Engineer: The target is an (S)-ureidoglycine aminohydrolase cupin domain-containing protein from Burkholderiales.

Target sequence: MRYPIAFTTNRVAPEPIAPAPDRVLRGDPQQLAWNHYTDATGQFSAGIWQGEPGAWRVCYDPHEEEFCVLLEGHMTLTADDGAAQEFRVGDAFVVPGGFTGIWENHTRVRKHYAIMALKKN

Starting nanobody: EVQLVESGGGLVQPGGSLTLSCAASGSVSSNWAFAWYRQAPGKKRELVAGIRPVDRTDYMDSVKGRFTISRDNAKNSVYLQMNSLRAEDTAVYYCAARYLLFGVYNYWGQGTLVTVSS

In silico complex, binder last:
């Protein structure tokens, strides 16, 4: 029998991560991730991410999609063509596969995430 | 901060074998994904093989059956076993790492040269 995994009661240690230094544009955007679940195929993961203020370049693999819900803070995603979207607490959004641009945290940001990676050649 | 150091490159004849190693330093766990990329002169860097959480592996078509990626979490090391090498496998091979599926591979080694020639 498999059961739901509640993030509030599932105890995982945070893992420190950061963008590679050559991708950072501003600040010192240190990050923490609590990965609460990865399915048996490795195609789906879900958890909590926290990032400090800063801006860095992101590039999503075409077969990887990320759903986000902001829990804390204020951020902007700017696509390579200059189109910018701002997100605040309570906003939900998807970063689609193939997105390239700049992720900027104006404050500390916390979010729920779910990531899917389809196995395709 | 994660640092990656490749080793094991060299000159080998067609049909030969070579094992590349990638030693990771810093805080890595089974939640980290690793990949081998290669770049021949004048060409774009291409994904050769990847290993993701739960040991999910992927290979580019031209190396399937010849190359095997593996990892040893106790040693924080990733390997690429290359068999039946061909001239077109000549390239600088790079180890790359990222946490889960967050964006692209954020950490890269400096590369190790593999030359396949008679």
């Amino acid at each position: 029998m498999r059961y739901p995994i509640a993030f509030t009661t599932n105890r995982v240690a945070p893992e420190p991560i950061a963008p590679a230094p050559d991708r950072v544009l501003r600040g010192d955007p240190q990050q923490l991730a609590w990965n609460h679940y990865t399915d048996a195929t490795g195609q789906f993961s879900a958890g909590i991410w926290q990032g400090e203020p800063g801006a860095w370049r992101v590039c999503y693999d075409p077969h990887e999609e990320e759903f986000c819900v902001l829990l804390e803070g204020h951020m902007t995603l700017t696509a390579d063509d200059g189109a910018a979207q701002e997100f605040r607490v309570g906003d939900a959004f998807v970063v689609p596969g193939g997105f390239t641009g700049i992720w900027e945290n104006h404050t500390r940001v916390r979010k729920h995430y779910a990531i899917m990676a389809l196995k395709k050649n | 901060e994660v640092q990656l150091v490749e080793s094991g490159g060299g000159l080998v004849q067609p049909g030969g074998s070579l094992t590349l190693s990638c030693a990771a330093s810093g805080s890595v766990s089974s939640n980290w994904a690793f990949a081998w990329y290669r770049q021949a002169p004048g060409k774009k860097r291409e994904l050769v093989a990847g290993i993701r959480p739960v040991d999910r592996t992927d290979y580019m078509d031209s190396v399937k059956g010849r190359f095997t990626i593996s990892r040893d979490n106790a040693k924080n090391s990733v390997y690429l076993q290359m068999n039946s090498l061909r001239a077109e496998d000549t390239a600088v091979y790079y180890c790359a790492a990222r946490y889960l599926l967050f964006g692209v591979y954020n950490y890269w080694g400096q590369g190790t040269l593999v030359t396949v020639s008679s």

Analyst: Every structure and binding outcome here is a computed prediction, not a measurement.

Engineer: What does R56N+G103L do to the starting nanobody?

Analyst: The pair is predicted to be neutral, so the start remains the current lead. In CDR2, N56 hydrogen-bonds to the target backbone at T41 instead of A117 and still rests against target K119. In CDR3, L103 reaches target V58, while binder W32 loses target I17. These changes may offset one another.

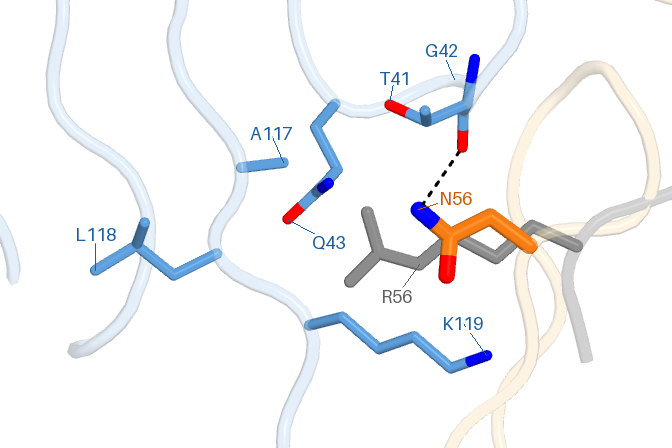
R56N near target T41, A117 and K119, with the old side chain gray, the new one orange and target residues blue. Throughout, dashed lines are the polar contacts of just the one model drawn; the text counts only contacts that most of the models share.

Engineer: How about D58R+F102Y+V104I?

Analyst: No real change is expected, and the swaps are dropped. Binder R58 gains a salt bridge to target D61, and I104 keeps valine's contacts. Y102 hydrogen-bonds to target W49 but leaves target I17, Y113 and I115, part of the hydrophobic patch that phenylalanine occupies.

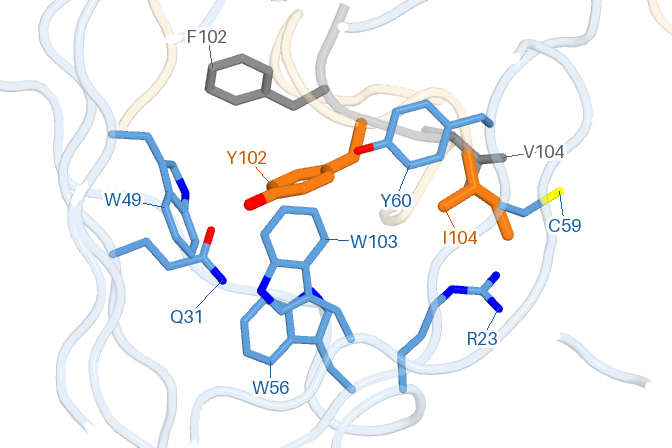
F102Y+V104I with target R23, W49, C59 and Y60.

Engineer: And F102W alone?

Analyst: It is also predicted to be neutral and is not kept. The larger ring retains target I17, W49, Y113 and I115, adds A33 and hydrogen-bonds to E66. The patch seems to have room for tryptophan without rewarding it.

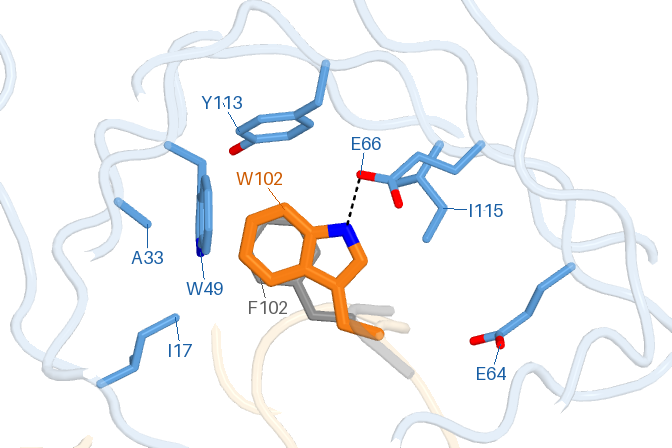
F102W among target I17, W49, E66, Y113 and I115.

Engineer: What happens with N31D+Y99N+L100Q?

Analyst: That variant is expected to hurt. In the current lead, N31 and Y99 hydrogen-bond to target E15, Y99 also covers target I17 and A33, and L100 lies against target N35 and Y113. The variant cannot be placed reliably, so charge repulsion from E15 and lost hydrophobic surface are only possible explanations.

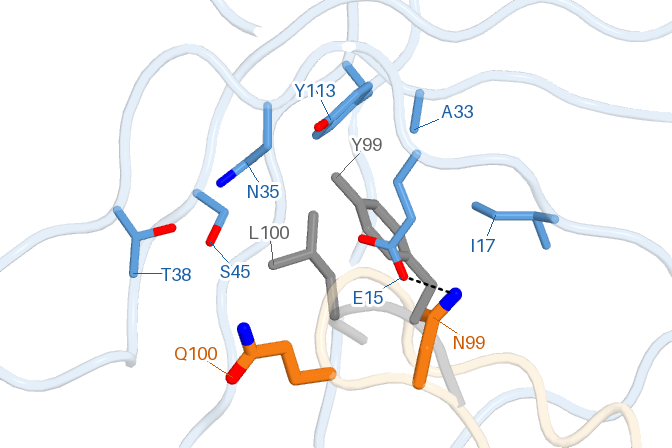
Y99N+L100Q with target E15, I17, N35 and Y113.

Engineer: What about V104D+N106Q+Y107I, all in CDR3?

Analyst: This is a predicted gain, and it becomes the current lead. D104 keeps the backbone hydrogen bond with target C59 and turns simple packing against target R23 into a salt bridge. Q106 bonds to the backbone of target A20, which asparagine only grazes, while I107 gives up tyrosine's bond to target A18. Pairing an acid with R23 plausibly helps, but no single swap can take the credit.

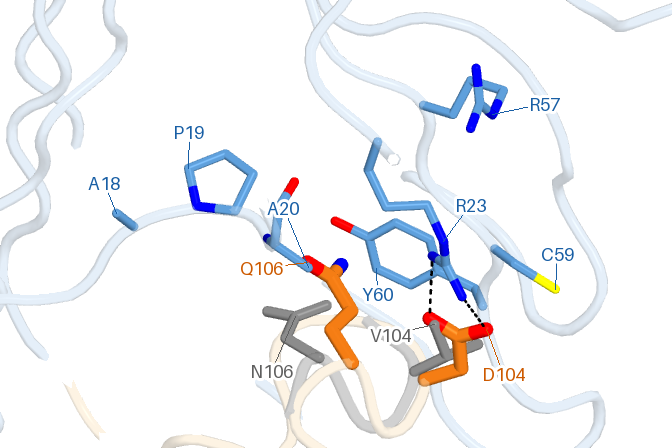
V104D+N106Q beside target A20, R23 and C59.

Engineer: On that design, what does P53A+V54E do?

Analyst: It is predicted to destabilize the complex. Locally little changes: A53 only brushes the target, like proline, and E54 adds target G42 to valine's contact with T41. Farther away, binder S29, N31 and Y99 all lose their hydrogen bonds to target E15, which may explain the cost.

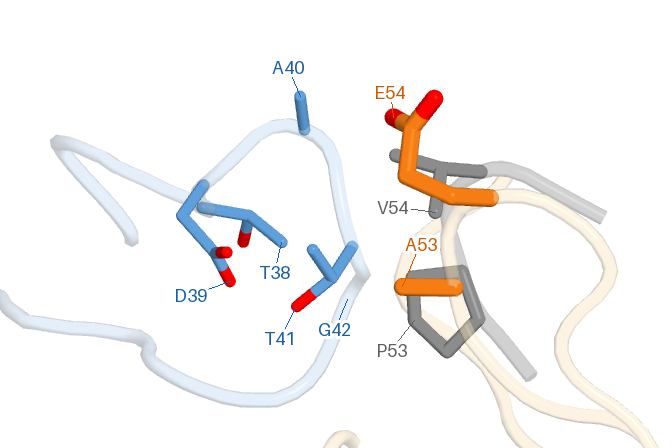
P53A+V54E near target T38, T41 and G42.

Engineer: And Q106D?

Analyst: The swap is expected to help and joins the current lead. Aspartate keeps the bond to the target's A20 backbone and sits against A20 instead of R23. A shorter, acidic side chain may suit the area around that arginine, although no new salt bridge appears.

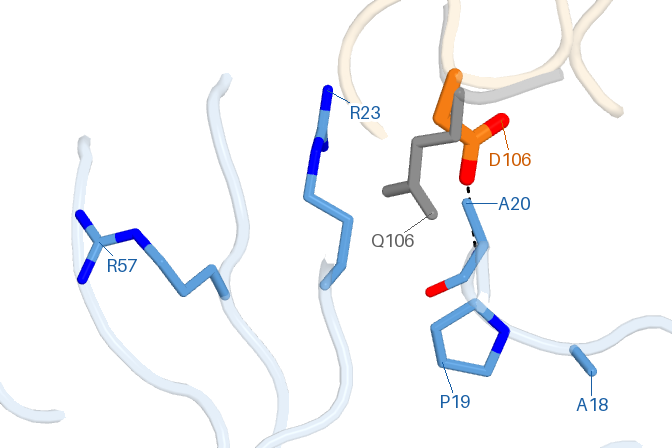
Q106D with target A18, P19, A20 and R23.

Engineer: How does R52K+Y99W+F102N fare?

Analyst: The predicted effect is neutral, so the current lead stands. N102 leaves the hydrophobic patch, but K52 forms a salt bridge with target E64, and W99 keeps tyrosine's partners while adding target N35. Those additions may compensate for the missing phenyl ring.

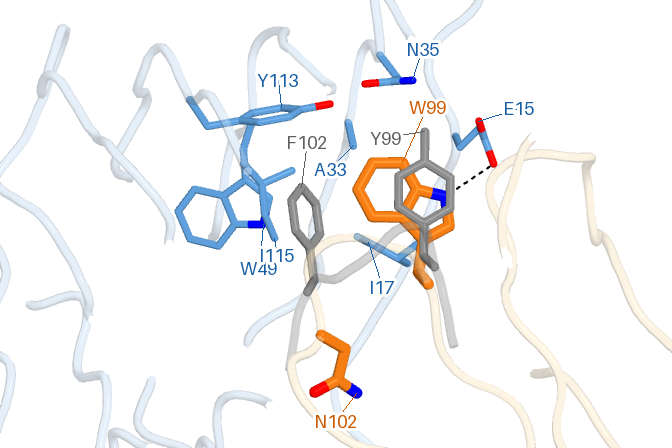
Y99W+F102N among target E15, I17, N35 and W49.

Engineer: What about Y99S by itself?

Analyst: A large loss is predicted. Serine lacks the ring that lies across target E15, I17 and A33, and is probably too short for tyrosine's hydrogen bond to E15. The variant has no dependable placement, so that reasoning rests on the old contacts.

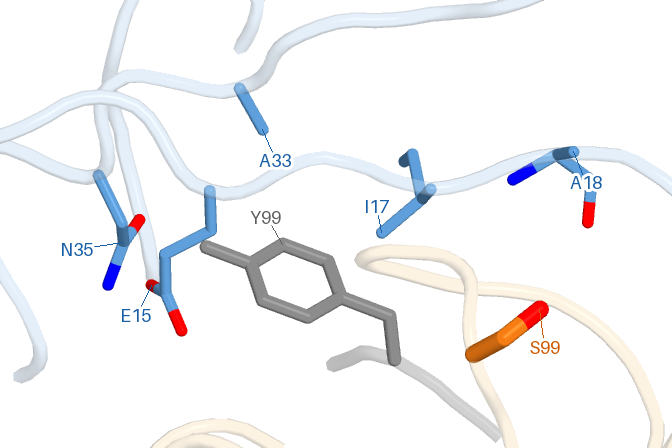
Y99S laid onto the earlier design's pose, near target E15, I17 and A33.

Engineer: And N31T+Y99K+F102I?

Analyst: Together they are predicted to be strongly deleterious. They alter two partners of target E15 and remove the ring from the hydrophobic patch, and how the variant would sit is uncertain. The result fits a need for a ring at binder position 99, though the other swaps may contribute.

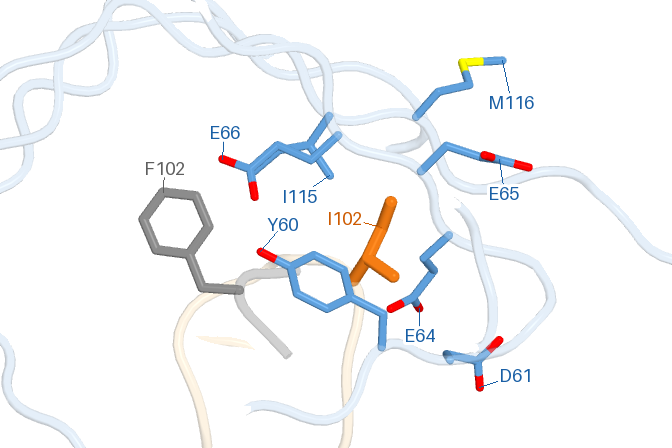
F102I laid onto the earlier design's pose, near target Y60, E64, E66 and I115.

Engineer: What does F102L do alone?

Analyst: It is expected to hurt. Leucine loses the packing against target I17, W49, Y113 and I115 and merely skims E64. Being hydrophobic appears insufficient here, perhaps because a broad, flat ring fills the patch better.

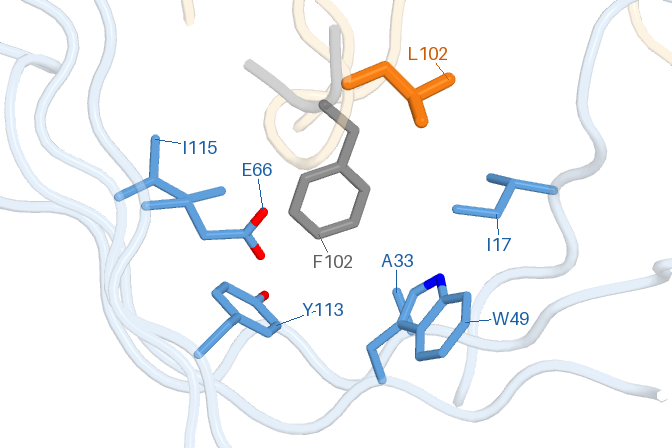
F102L with target I17, W49, Y113 and I115.

Engineer: How about V54G+D106Q?

Analyst: That gives a predicted loss. G54 gives up valine's packing against target T41, Q106 lacks the bond to target A20, and binder S29, N31 and Y99 lose their bonds to target E15. Since D106Q undoes an earlier predicted gain, glycine's share is unclear.

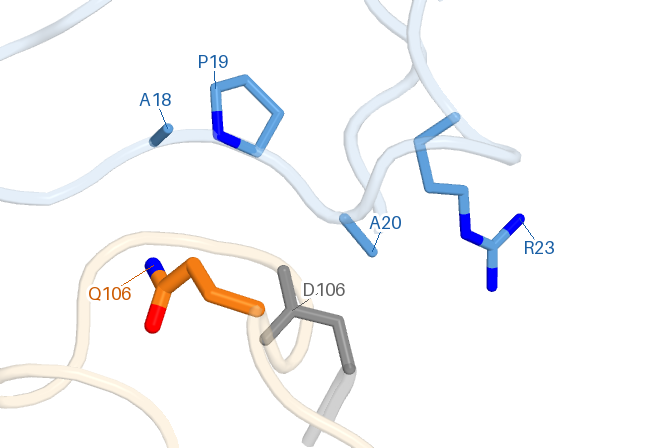
D106Q beside target A18, A20 and R23.

Engineer: And R98K+D106Q?

Analyst: This pair is predicted to destabilize the complex, though the contacts hardly show why. K98 preserves the salt bridge to target E64, and Q106 still bonds to target A20. Giving up the aspartate could be enough, so lysine is not necessarily at fault.

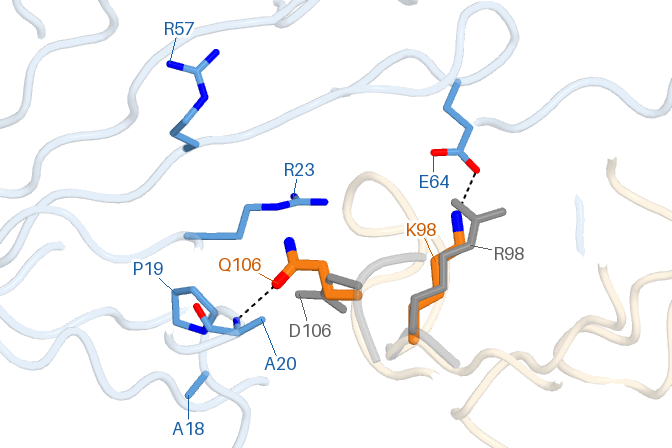
R98K+D106Q with target A20, R23 and E64.

Engineer: What comes of R56F+F102M+D106Q?

Analyst: The combination is predicted to be deleterious. F56 settles against target K119, which arginine only grazes in the current lead. However, M102 loses target I17 while keeping the rest of the patch, and Q106 loses the bond to target A20. Again, the reversal at 106 obscures what the others do.

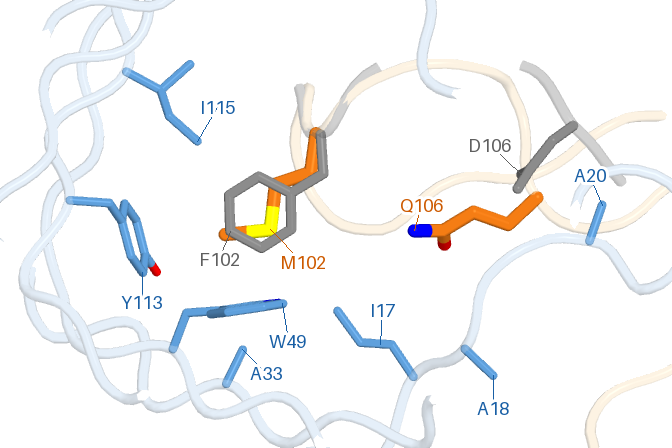
F102M+D106Q near target I17, A20, W49 and Y113.

Engineer: What about D106I?

Analyst: A loss is predicted. Isoleucine makes only glancing contact with target A20, and the hydrogen bond disappears, although binder Y105 picks up target P19. With aspartate favored over both glutamine and isoleucine, a short acid seems to suit this spot.

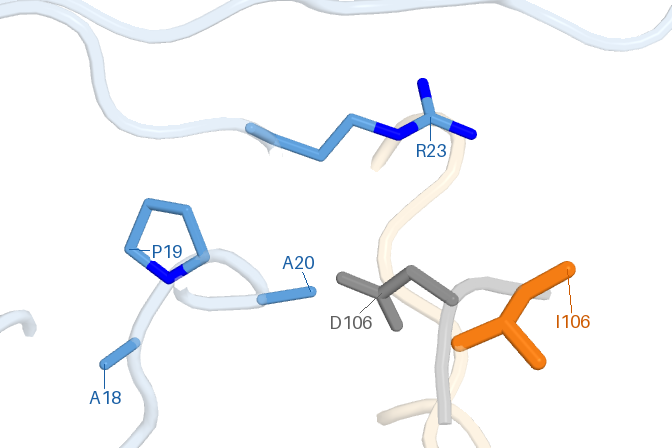
D106I beside target P19, A20 and R23.

Engineer: How does Y99H+L101I turn out?

Analyst: It is a large predicted gain and becomes the current lead. H99 keeps an aromatic ring against target I17 and a hydrogen bond to target E15. Where L101 touches target E64, I115 and A117, I101 instead meets I17, W49 and Y113, and binder F102 gives up the latter two. Binder R56 also gains hydrogen bonds to the target backbone at G42, A117 and L118. The benefit may come from this broader reseating, and neither swap is isolated.

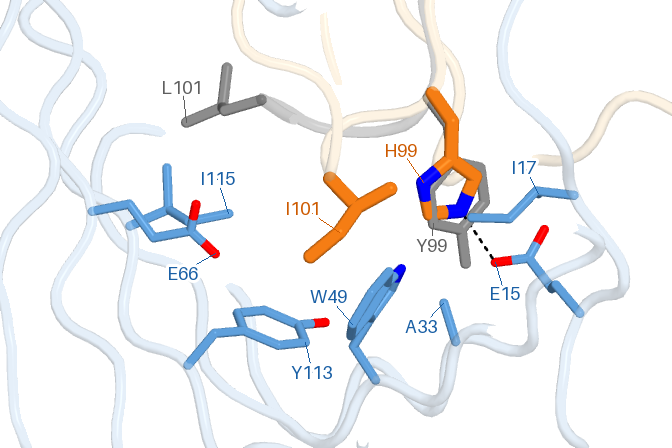
Y99H+L101I with the old binder laid onto the new pose, near target E15, I17, W49 and Y113.

Engineer: From there, what does G103E do?

Analyst: It is expected to hurt badly. Glutamate keeps glycine's backbone bond with target D61 and adds packing against target V58 and Y60, but brings its negative charge close to target E66. Binder D104 also loses its backbone bond with target C59. Repulsion and disturbed backbone pairing are likely causes.

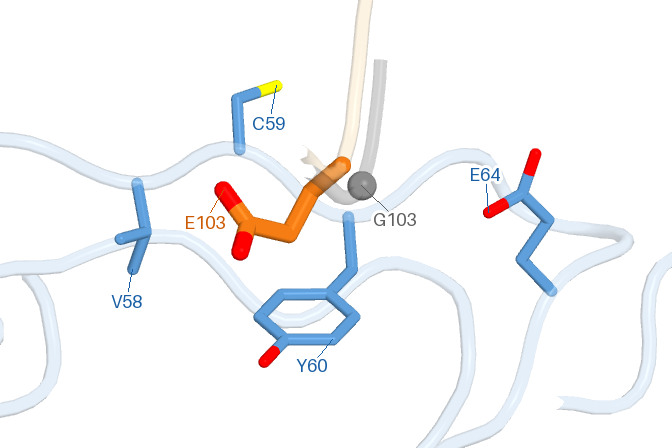
G103E with target V58, C59, Y60 and E64.

Engineer: And S29Y+R56T+Y105F?

Analyst: These are predicted to destabilize the complex severely. Y29 touches target E15 without serine's hydrogen bond. T56 trades arginine's network along the target backbone for a bond to T41, and F105 loses the backbone bond to target R23. The links from binder R52 to target E64 and binder D106 to target A20 also go. The widespread loss of polar contacts probably matters, but cannot be assigned to one swap.

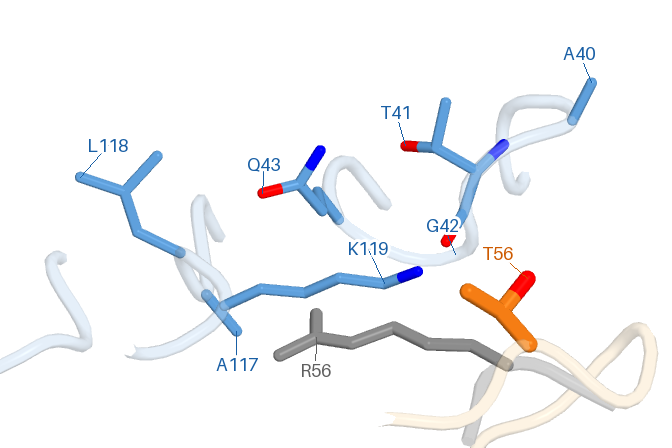
R56T near target T41, G42, A117, L118 and K119.

Engineer: Which design is best overall?

Analyst: The one carrying Y99H+L101I+V104D+N106D+Y107I, a large predicted gain over the start, with a confidently modelled interface.

Final sequence: EVQLVESGGGLVQPGGSLTLSCAASGSVSSNWAFAWYRQAPGKKRELVAGIRPVDRTDYMDSVKGRFTISRDNAKNSVYLQMNSLRAEDTAVYYCAARHLIFGDYDIWGQGTLVTVSS

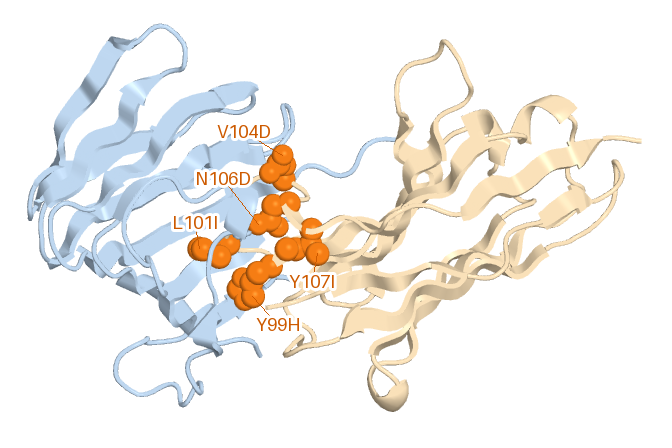
The whole final complex, with the target pale blue, the binder pale orange and side chains that differ from the start as orange spheres.

Engineer: So what does this target want from a binder?

Analyst: The predictions favor a CDR3 with a hydrophobic center and polar anchors around it. At binder position 99, they favor an aromatic side chain that can hydrogen-bond to target E15 while covering I17, as histidine, tyrosine and tryptophan all do. Binder S29 and N31 also bond to E15. Isoleucine at 101, introduced together with H99, fills the target's I17, W49 and Y113 patch, while binder F102 lies against target I17, A18, P19 and Q31.

Around that center, they favor aspartates at binder 104 and 106, facing target R23 and A20, and positive charges at binder 52 and 98, facing target E64. Binder R56 holds the target's backbone, and G103 and D104 pair backbone to backbone with target D61 and C59.

They argue against removing the ring at binder 99, placing glutamate at 103 near target E66, replacing the aspartate at 106 or, at least in the earlier arrangement, putting leucine at 102. Extra contacts alone do not ensure a predicted gain, particularly when hydrogen bonds to target E15 or the target backbone are lost in exchange.